User: The target is a carrier domain-containing protein from Actinomycetes.

Target sequence: MGMSITDRIILVLTELNVPTATVAPDTTFEAMEIDSLLLEELALRLQKSFGIAIEPGELVPEQTVAEAAAVLAAKGVTVA

Starting nanobody, numbered sequentially along its chain: EVQLVESGGGLVQPGGSLRLSCAASGFTFDPVSIIGWVRRAPGKGEELVARIIVINSYTSYADSVKGRFTISADISKNTAYLQMNSLRVEDTAVYYCARRSVLRASRPGLFDYWGQGTLVTVSS

This is the structural model for those sequences.
Amino acid sequence: MGMSITDRIILVLTELNVPTATVAPDTTFEAMEIDSLLLEELALRLQKSFGIAIEPGELVPEQTVAEAAAVLAAKGVTVA
Amino acid sequence: EVQLVESGGGLVQPGGSLRLSCAASGFTFDPVSIIGWVRRAPGKGEELVARIIVINSYTSYADSVKGRFTISADISKNTAYLQMNSLRVEDTAVYYCARRSVLRASRPGLFDYWGQGTLVTVSS
Repeated sequence: MGMSITDRIILVLTELNVPTATVAPDTTFEAMEIDSLLLEELALRLQKSFGIAIEPGELVPEQTVAEAAAVLAAKGVTVA
Repeated sequence: EVQLVESGGGLVQPGGSLRLSCAASGFTFDPVSIIGWVRRAPGKGEELVARIIVINSYTSYADSVKGRFTISADISKNTAYLQMNSLRVEDTAVYYCARRSVLRASRPGLFDYWGQGTLVTVSS
């Protein structure tokens, strides 16, 4: 099963009970009604899932899912 | 000196094509770059027409240009491009190239490097 980083982010959002049926790579977290508290929880799960550090302000509500995937890729995240 | 230099603008008839180039100097278009093309028509605000996230090659377009414009980047040449096909009079504008890092926490549309712009005139 070859999930992209974008697909992995959407999966974690689903685990956090965010509705993802209409989510696409160019959907912003803001459009999903994700506030900064839920975004911090997303960041924590991504840190644990990928074994990386996400600094404050690296994920923000104005980003799209594709932008968040790019942040992870820049930190060395690859998909197995 | 950090610069973005656009080229390829000019006068073209409706239905024609142009290819804009954006060359970076003083810095490198690297994988963490987000490169955008923004246009400003007379009497109108700024419109982000296209952007590309280099590291994952994800592109997005304004509805007004979808299917007609294509953004690309050639990192080895430190250059981004906007291929504009099926041009309309409404596409007349100054086109600016802009860049930001995906790693900088910033609001969407807050580019940190801007070019001087290149004029595209579509006239029958």

Reply: All the structures and effects that follow come from computation, not from experiment.

User: The binder's Ile34, in CDR1, rests against the target's Glu67. Is a mutant with asparagine in place of Ile34 worth pursuing for binding?

Reply: No, it is predicted to bind worse. The mutant has no reliable placement on the target, so its contacts are unknown. Polar asparagine probably cannot match the way isoleucine fits against the carbon stem of the glutamate.

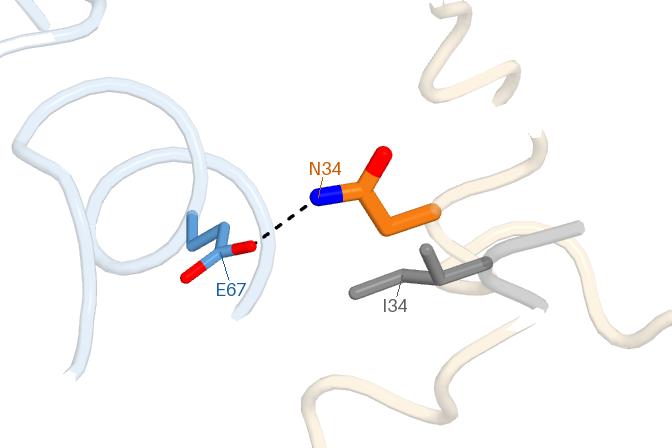
Asparagine in place of Ile34 near the target's Glu67, with the old side chain gray, the new one orange and the target blue. The close-ups each come from a single predicted structure, whose polar contacts are dashed; the text counts only contacts that most of the models share.

User: Leu103 in CDR3 touches the target's Val71. Does alanine in place of Leu103 tend to improve or spoil binding?

Reply: It tends to spoil it in the predictions, and no convincing bound arrangement emerges. Alanine is likely too short to keep the hydrophobic contact with that valine.

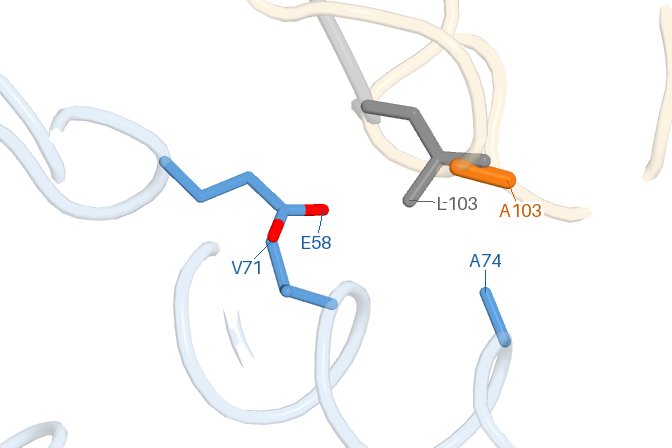
Alanine in place of Leu103, with the target's Glu58, Val71 and Ala74.

User: Next door, the binder's Val102 sits on Ala70 in a target helix. Does tyrosine in place of Val102 reduce binding?

Reply: Yes, it reduces predicted binding. How the mutant would dock is uncertain, but an aromatic ring may be too bulky so close to the helix.

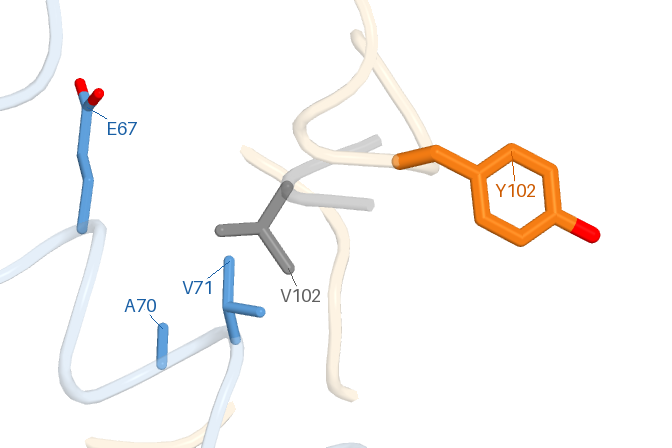
Tyrosine in place of Val102, laid onto the earlier design's pose, with the target's Glu67, Ala70 and Val71.

User: Ala105 in CDR3 meets Gly57 in a target loop. Is proline in place of Ala105 worth pursuing?

Reply: Not for binding in this design; the prediction is about unchanged. Proline touches the target's Gln63 instead, apparently trading one loop contact for another of similar value. Alanine stays.

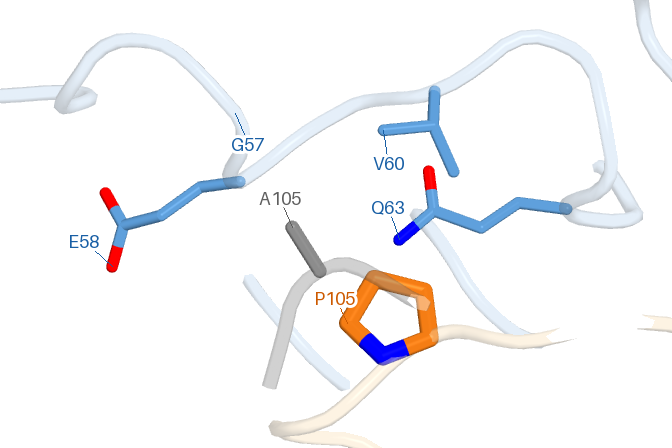
Proline in place of Ala105, with the target's Gly57, Glu58, Val60 and Gln63.

User: Tyr58 in CDR2 lies against the target's Pro25, Asp26 and Ala66. Does phenylalanine in place of Tyr58 help or harm binding?

Reply: It seems to do neither, as modelled. Phenylalanine touches the same residues, which suggests that the ring matters more than the hydroxyl here.

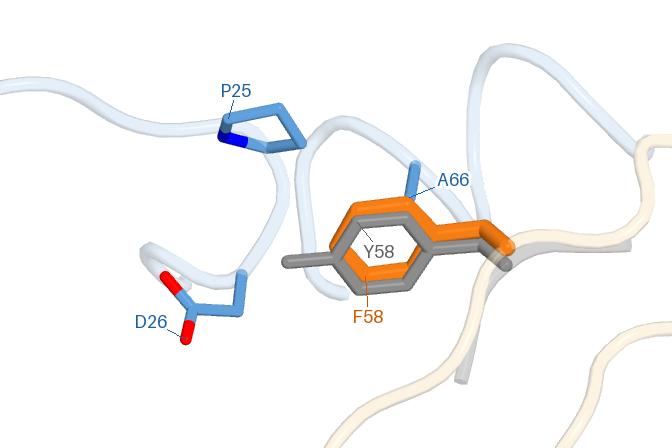
Phenylalanine in place of Tyr58, with the target's Pro25, Asp26 and Ala66.

User: Arg100 in CDR3 forms a salt bridge with the target's Glu67. Does asparagine in place of Arg100 reduce binding?

Reply: Yes, binding is predicted to fall, and the mutant cannot be placed with confidence. Asparagine is shorter and uncharged, so losing the salt bridge is the likely cost.

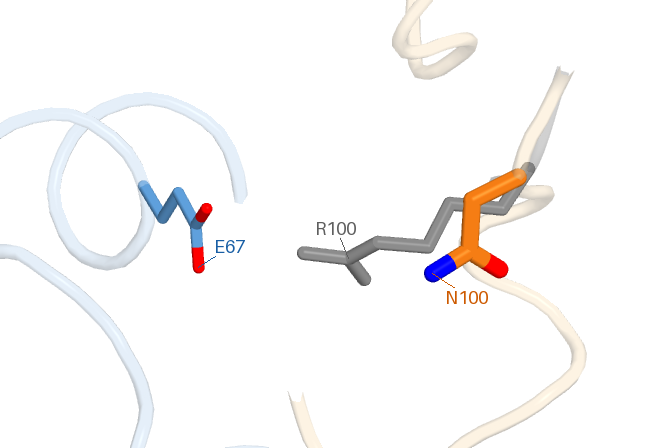
Asparagine in place of Arg100, laid onto the earlier design's pose, with the target's Glu67.

User: Back at the ring that covers the target's Pro25, Asp26 and Ala66, is histidine in place of Tyr58 worth pursuing?

Reply: Not for binding, which is computed to be about the same. Histidine loses Pro25 but still touches Asp26 and Ala66, and both it and the binder's Ser60 hydrogen-bond to Asp26. These polar contacts may offset the smaller ring. The starting sequence remains the best design so far.

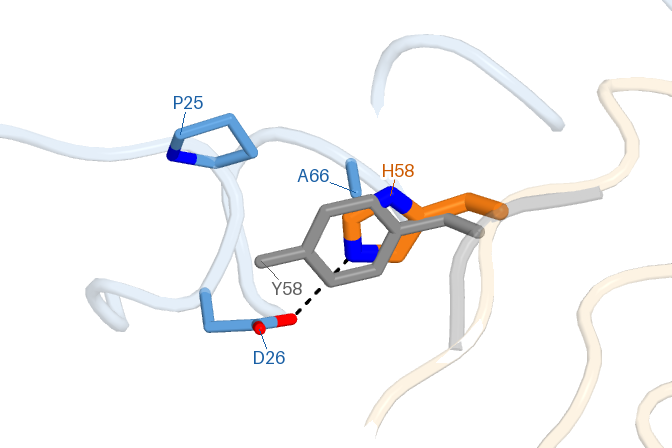
Histidine in place of Tyr58, with the target's Pro25, Asp26 and Ala66.

User: Leu110 in CDR3 has no consistent contact with the target. Does aspartate in place of Leu110 tend to improve or spoil binding?

Reply: It improves predicted binding by a large margin. Aspartate makes no lasting contact either. Elsewhere, the binder's Ala105 gains the target's Glu58 and Val60, while the binder's Pro108 leaves the target's Glu62. The contacts do not directly explain the gain, though exchanging a greasy side chain for a charged one may favor a better-fitting shape of CDR3. This mutant becomes the best design so far.

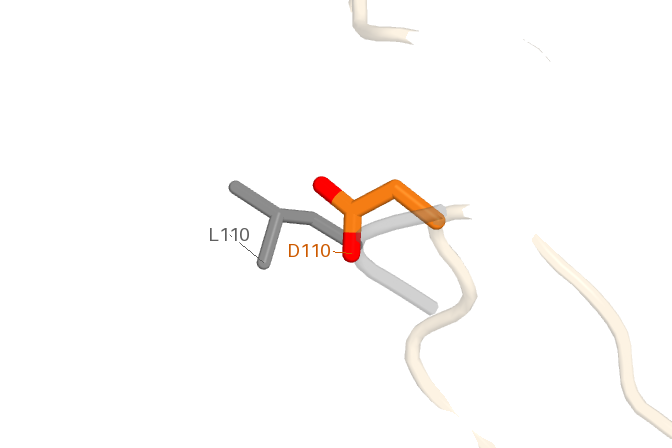
Aspartate in place of Leu110, with no target residue close enough to be drawn.

User: With Asp110 carried forward, the binder's Tyr58 still covers the target's Pro25, Asp26 and Ala66. Does glycine in place of Tyr58 reduce binding?

Reply: Yes, predicted binding drops sharply. Glycine only grazes Ala66. The target's Ala74 also loses the binder's Ile55 and meets its Leu103, and the binder's Val102 parts from the target's Glu67. Since phenylalanine and histidine are tolerated in the starting design, the position probably needs a ring to fill this space.

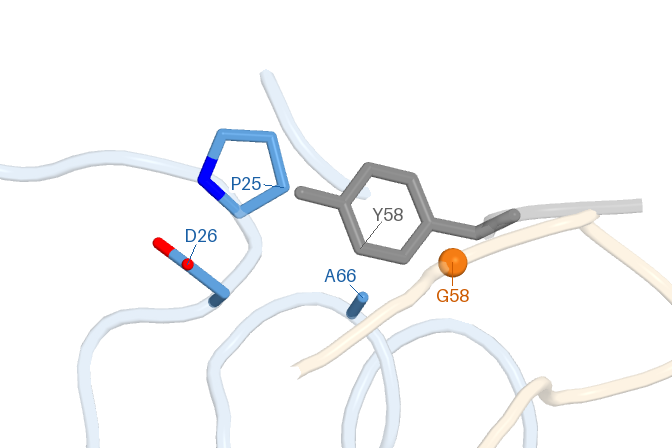
Glycine in place of Tyr58, with the target's Pro25, Asp26 and Ala66.

User: In the best design so far, Val102 touches the target's Glu67 and Ala70. Is leucine in place of Val102 worth pursuing?

Reply: No, it is expected to bind far worse, and it yields no trustworthy model of the complex. Leucine is hydrophobic too, so the trouble is probably its extra length or different branching.

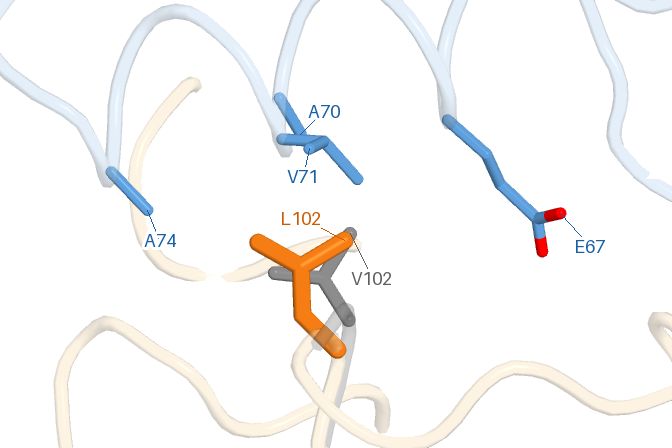
Leucine in place of Val102, with the target's Glu67, Ala70, Val71 and Ala74.

User: The binder's Arg100 still pairs with the target's Glu67. With Asp110 present, does asparagine in place of Arg100 improve or spoil binding?

Reply: It spoils predicted binding badly, again leaving the docking unresolved. Whatever Asp110 contributes, it does not seem to make the salt bridge dispensable.

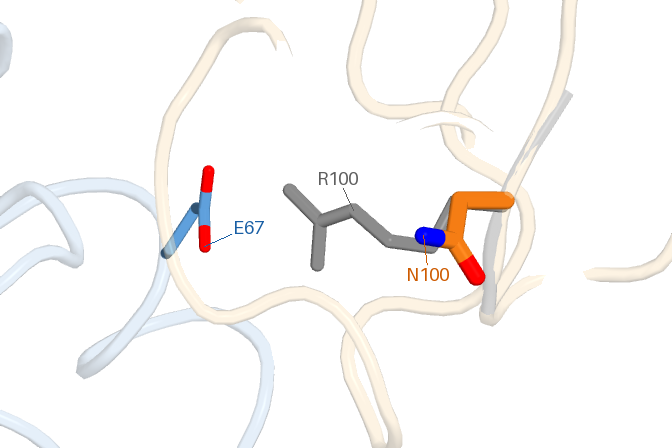
Asparagine in place of Arg100, overlaid on the earlier design's pose beside the target's Glu67.

User: Returning to the valine against the target's Glu67 and Ala70, does tryptophan in place of Val102 reduce binding?

Reply: Yes, it greatly reduces computed binding. There is no dependable structure to read contacts from, but a space that seems too tight for leucine is unlikely to hold an indole ring.

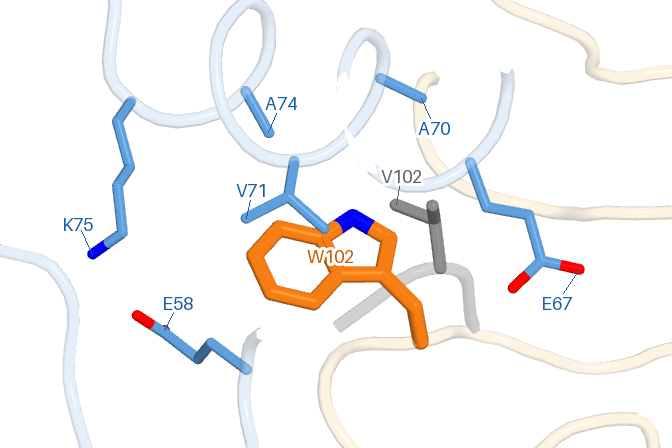
Tryptophan in place of Val102, laid onto the earlier design's pose, with target residues including Glu67, Ala70, Val71 and Ala74.

User: The binder's Ala105 now rests on the target's Glu58 and Val60. Is proline in place of Ala105 worth pursuing in this setting?

Reply: Yes, it is predicted to bind better. Proline keeps those partners, although the binder's Val102 loses touch with the target's Glu67. Proline restricts the backbone and may steady a loop shape favored by Asp110, which would explain why the same substitution is neutral in the starting design. The best design so far now carries Pro105 and Asp110.

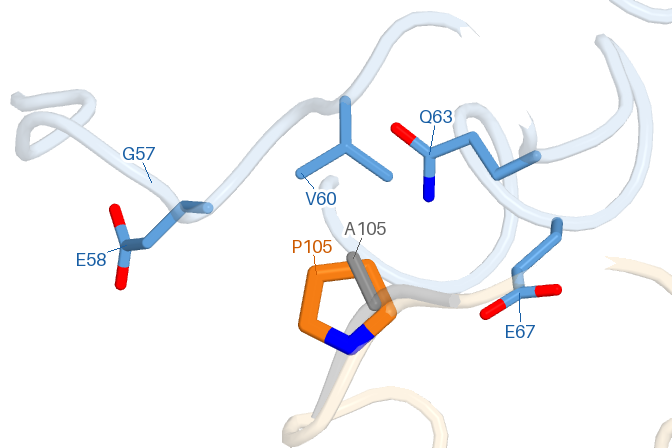
Proline in place of Ala105, with the target's Gly57, Glu58, Val60, Gln63 and Glu67.

User: Ile53 in CDR2 presses against the target's Ala66 and Glu67. Does valine in place of Ile53 tend to improve or spoil binding?

Reply: It spoils it severely in the predictions. Valine merely brushes the target's Ala70, and the binder's Tyr58 loses a hydrogen bond to the target's Asp26. Isoleucine's additional carbon appears necessary to reach the helix and may help seat the rest of CDR2.

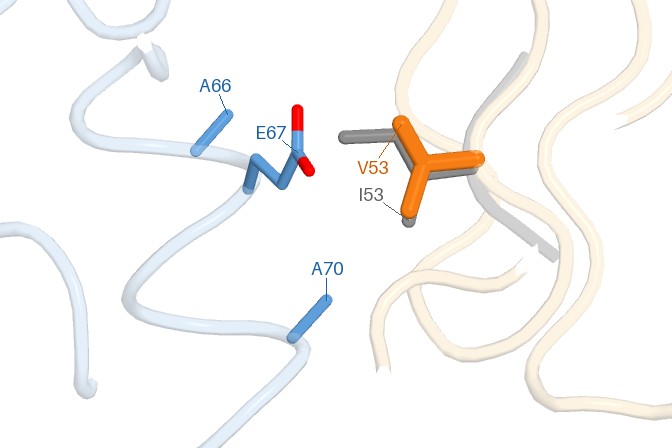
Valine in place of Ile53, with the target's Ala66, Glu67 and Ala70.

User: With Pro105 in the binder, its Val102 leans on the target's Val71. Does tyrosine in place of Val102 reduce binding here?

Reply: Yes, the predicted loss is large, and the mutant has no well-defined position on the target. Leucine, tryptophan and tyrosine are all bigger than valine, so crowding is a plausible common cause.

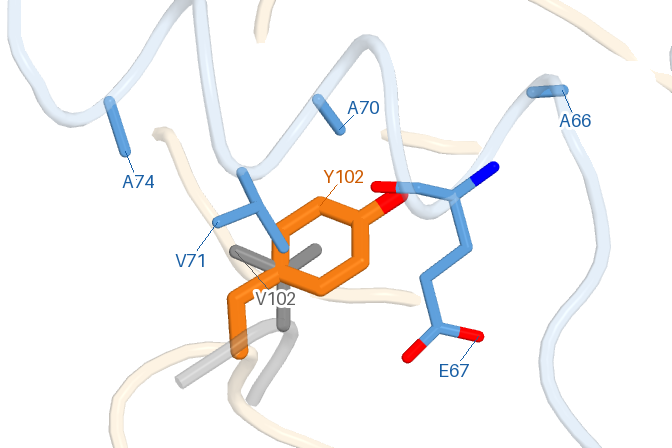
Tyrosine in place of Val102, laid onto the earlier design's pose, with the target's Ala66, Glu67, Ala70, Val71 and Ala74.

User: Asn56 in CDR2 hydrogen-bonds to the backbone of the target's Ala66. Is leucine in place of Asn56 worth pursuing?

Reply: Yes, it is modelled as binding better. Leucine gives up the hydrogen bond and settles against the target's Ala69 and Ala70. These alanines form a nonpolar patch on the helix, and covering it probably repays more than the polar bond does. Leu56 joins Pro105 and Asp110 in the best design so far.

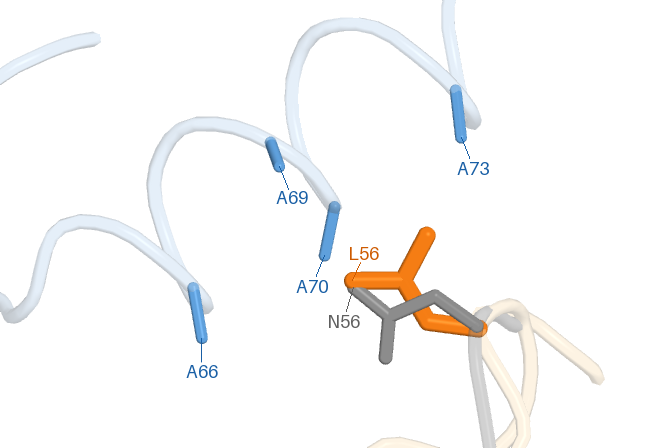
Leucine in place of Asn56, with the target's Ala66, Ala69, Ala70 and Ala73.

User: Starting from that leucine on the target's Ala69 and Ala70, does isoleucine in place of Leu56 help or harm binding?

Reply: It seems to do neither in the predictions. Isoleucine keeps those alanines and adds the target's Ala66, while the binder's Pro108 loses the target's Thr28. The patch apparently accepts either hydrophobic shape. Leucine stays.

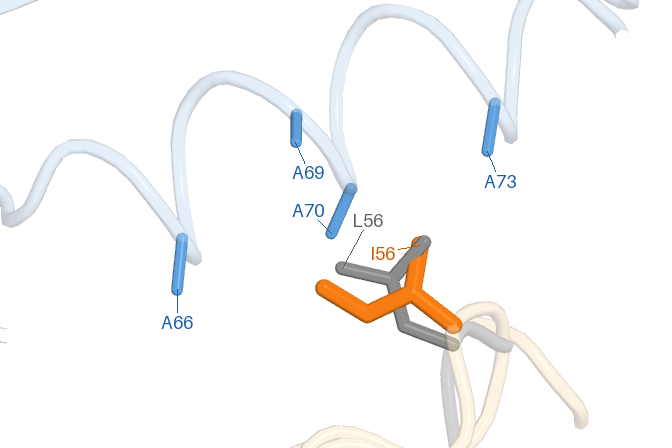
Isoleucine in place of Leu56, with the target's Ala66, Ala69, Ala70 and Ala73.

User: Arg107 in CDR3 now forms a salt bridge with the target's Glu30 and lies along its Glu62. Does histidine in place of Arg107 reduce binding?

Reply: Yes, expected binding falls steeply. Histidine holds no stable contact, and the binder's Pro105 and Pro108 lose the target's Glu58 and Thr64, respectively. The binder's Arg51 gains a salt bridge to the target's Asp26, and its Val102 and Pro108 pick up the target's Glu67 and Glu62, but these do not compensate. Shorter and mostly neutral, histidine probably cannot anchor the loop to this acidic surface.

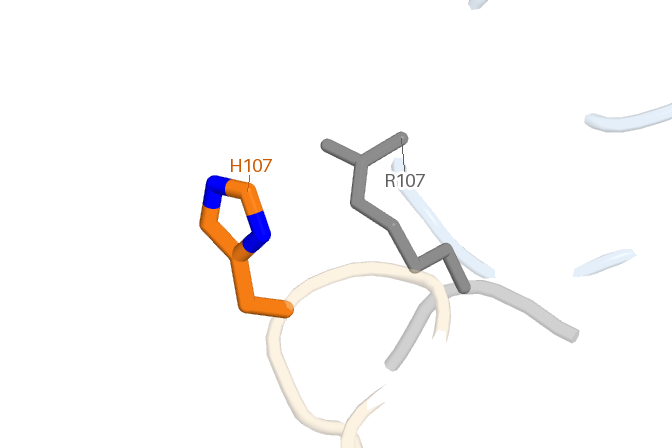
Histidine in place of Arg107, with the old binder laid onto the new pose.

User: Which design is best overall?

Reply: The one with leucine in place of Asn56, proline in place of Ala105 and aspartate in place of Leu110. It is predicted to bind far better than the start, and its interface is modelled with confidence.

Final sequence: EVQLVESGGGLVQPGGSLRLSCAASGFTFDPVSIIGWVRRAPGKGEELVARIIVILSYTSYADSVKGRFTISADISKNTAYLQMNSLRVEDTAVYYCARRSVLRPSRPGDFDYWGQGTLVTVSS

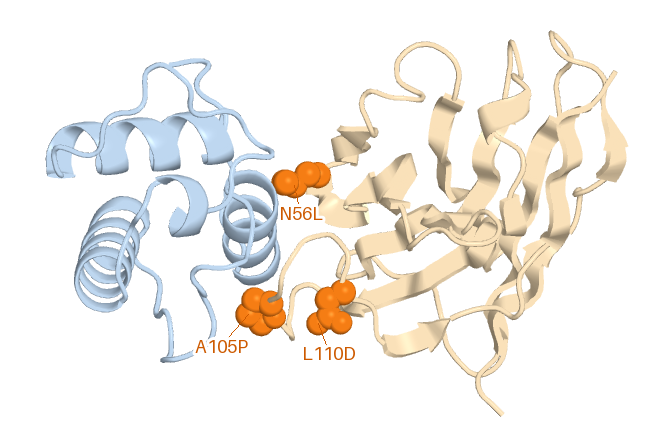
The whole final complex, with the target pale blue, the binder pale orange and the side chains that differ from the start as orange spheres.

User: What does this target want from a binder?

Reply: The predictions favor close hydrophobic packing on its alanine-rich helix, with arginines meeting its glutamates. The target's Glu67 is central, forming salt bridges with the binder's Arg51 and Arg100 and lying against its Ile34 and Ile53. The binder's Arg107 pairs with the target's Glu30.

In CDR2, they favor leucine or isoleucine at position 56, covering target alanines alongside Ile55, and an aromatic ring at 58. The roles of Arg51 and Ile55 rest on modelled contacts alone, as neither is substituted here. In CDR3, they favor compact valine at 102, leucine over alanine at 103, aspartate at 110 despite its lack of steady contact and, once that aspartate is present, proline at 105.

They argue against enlarging the binder's Val102, trimming its Ile53 or Leu103, removing the ring at 58, putting a polar residue such as asparagine at 34, or replacing Arg100 or Arg107 with a shorter, neutral side chain.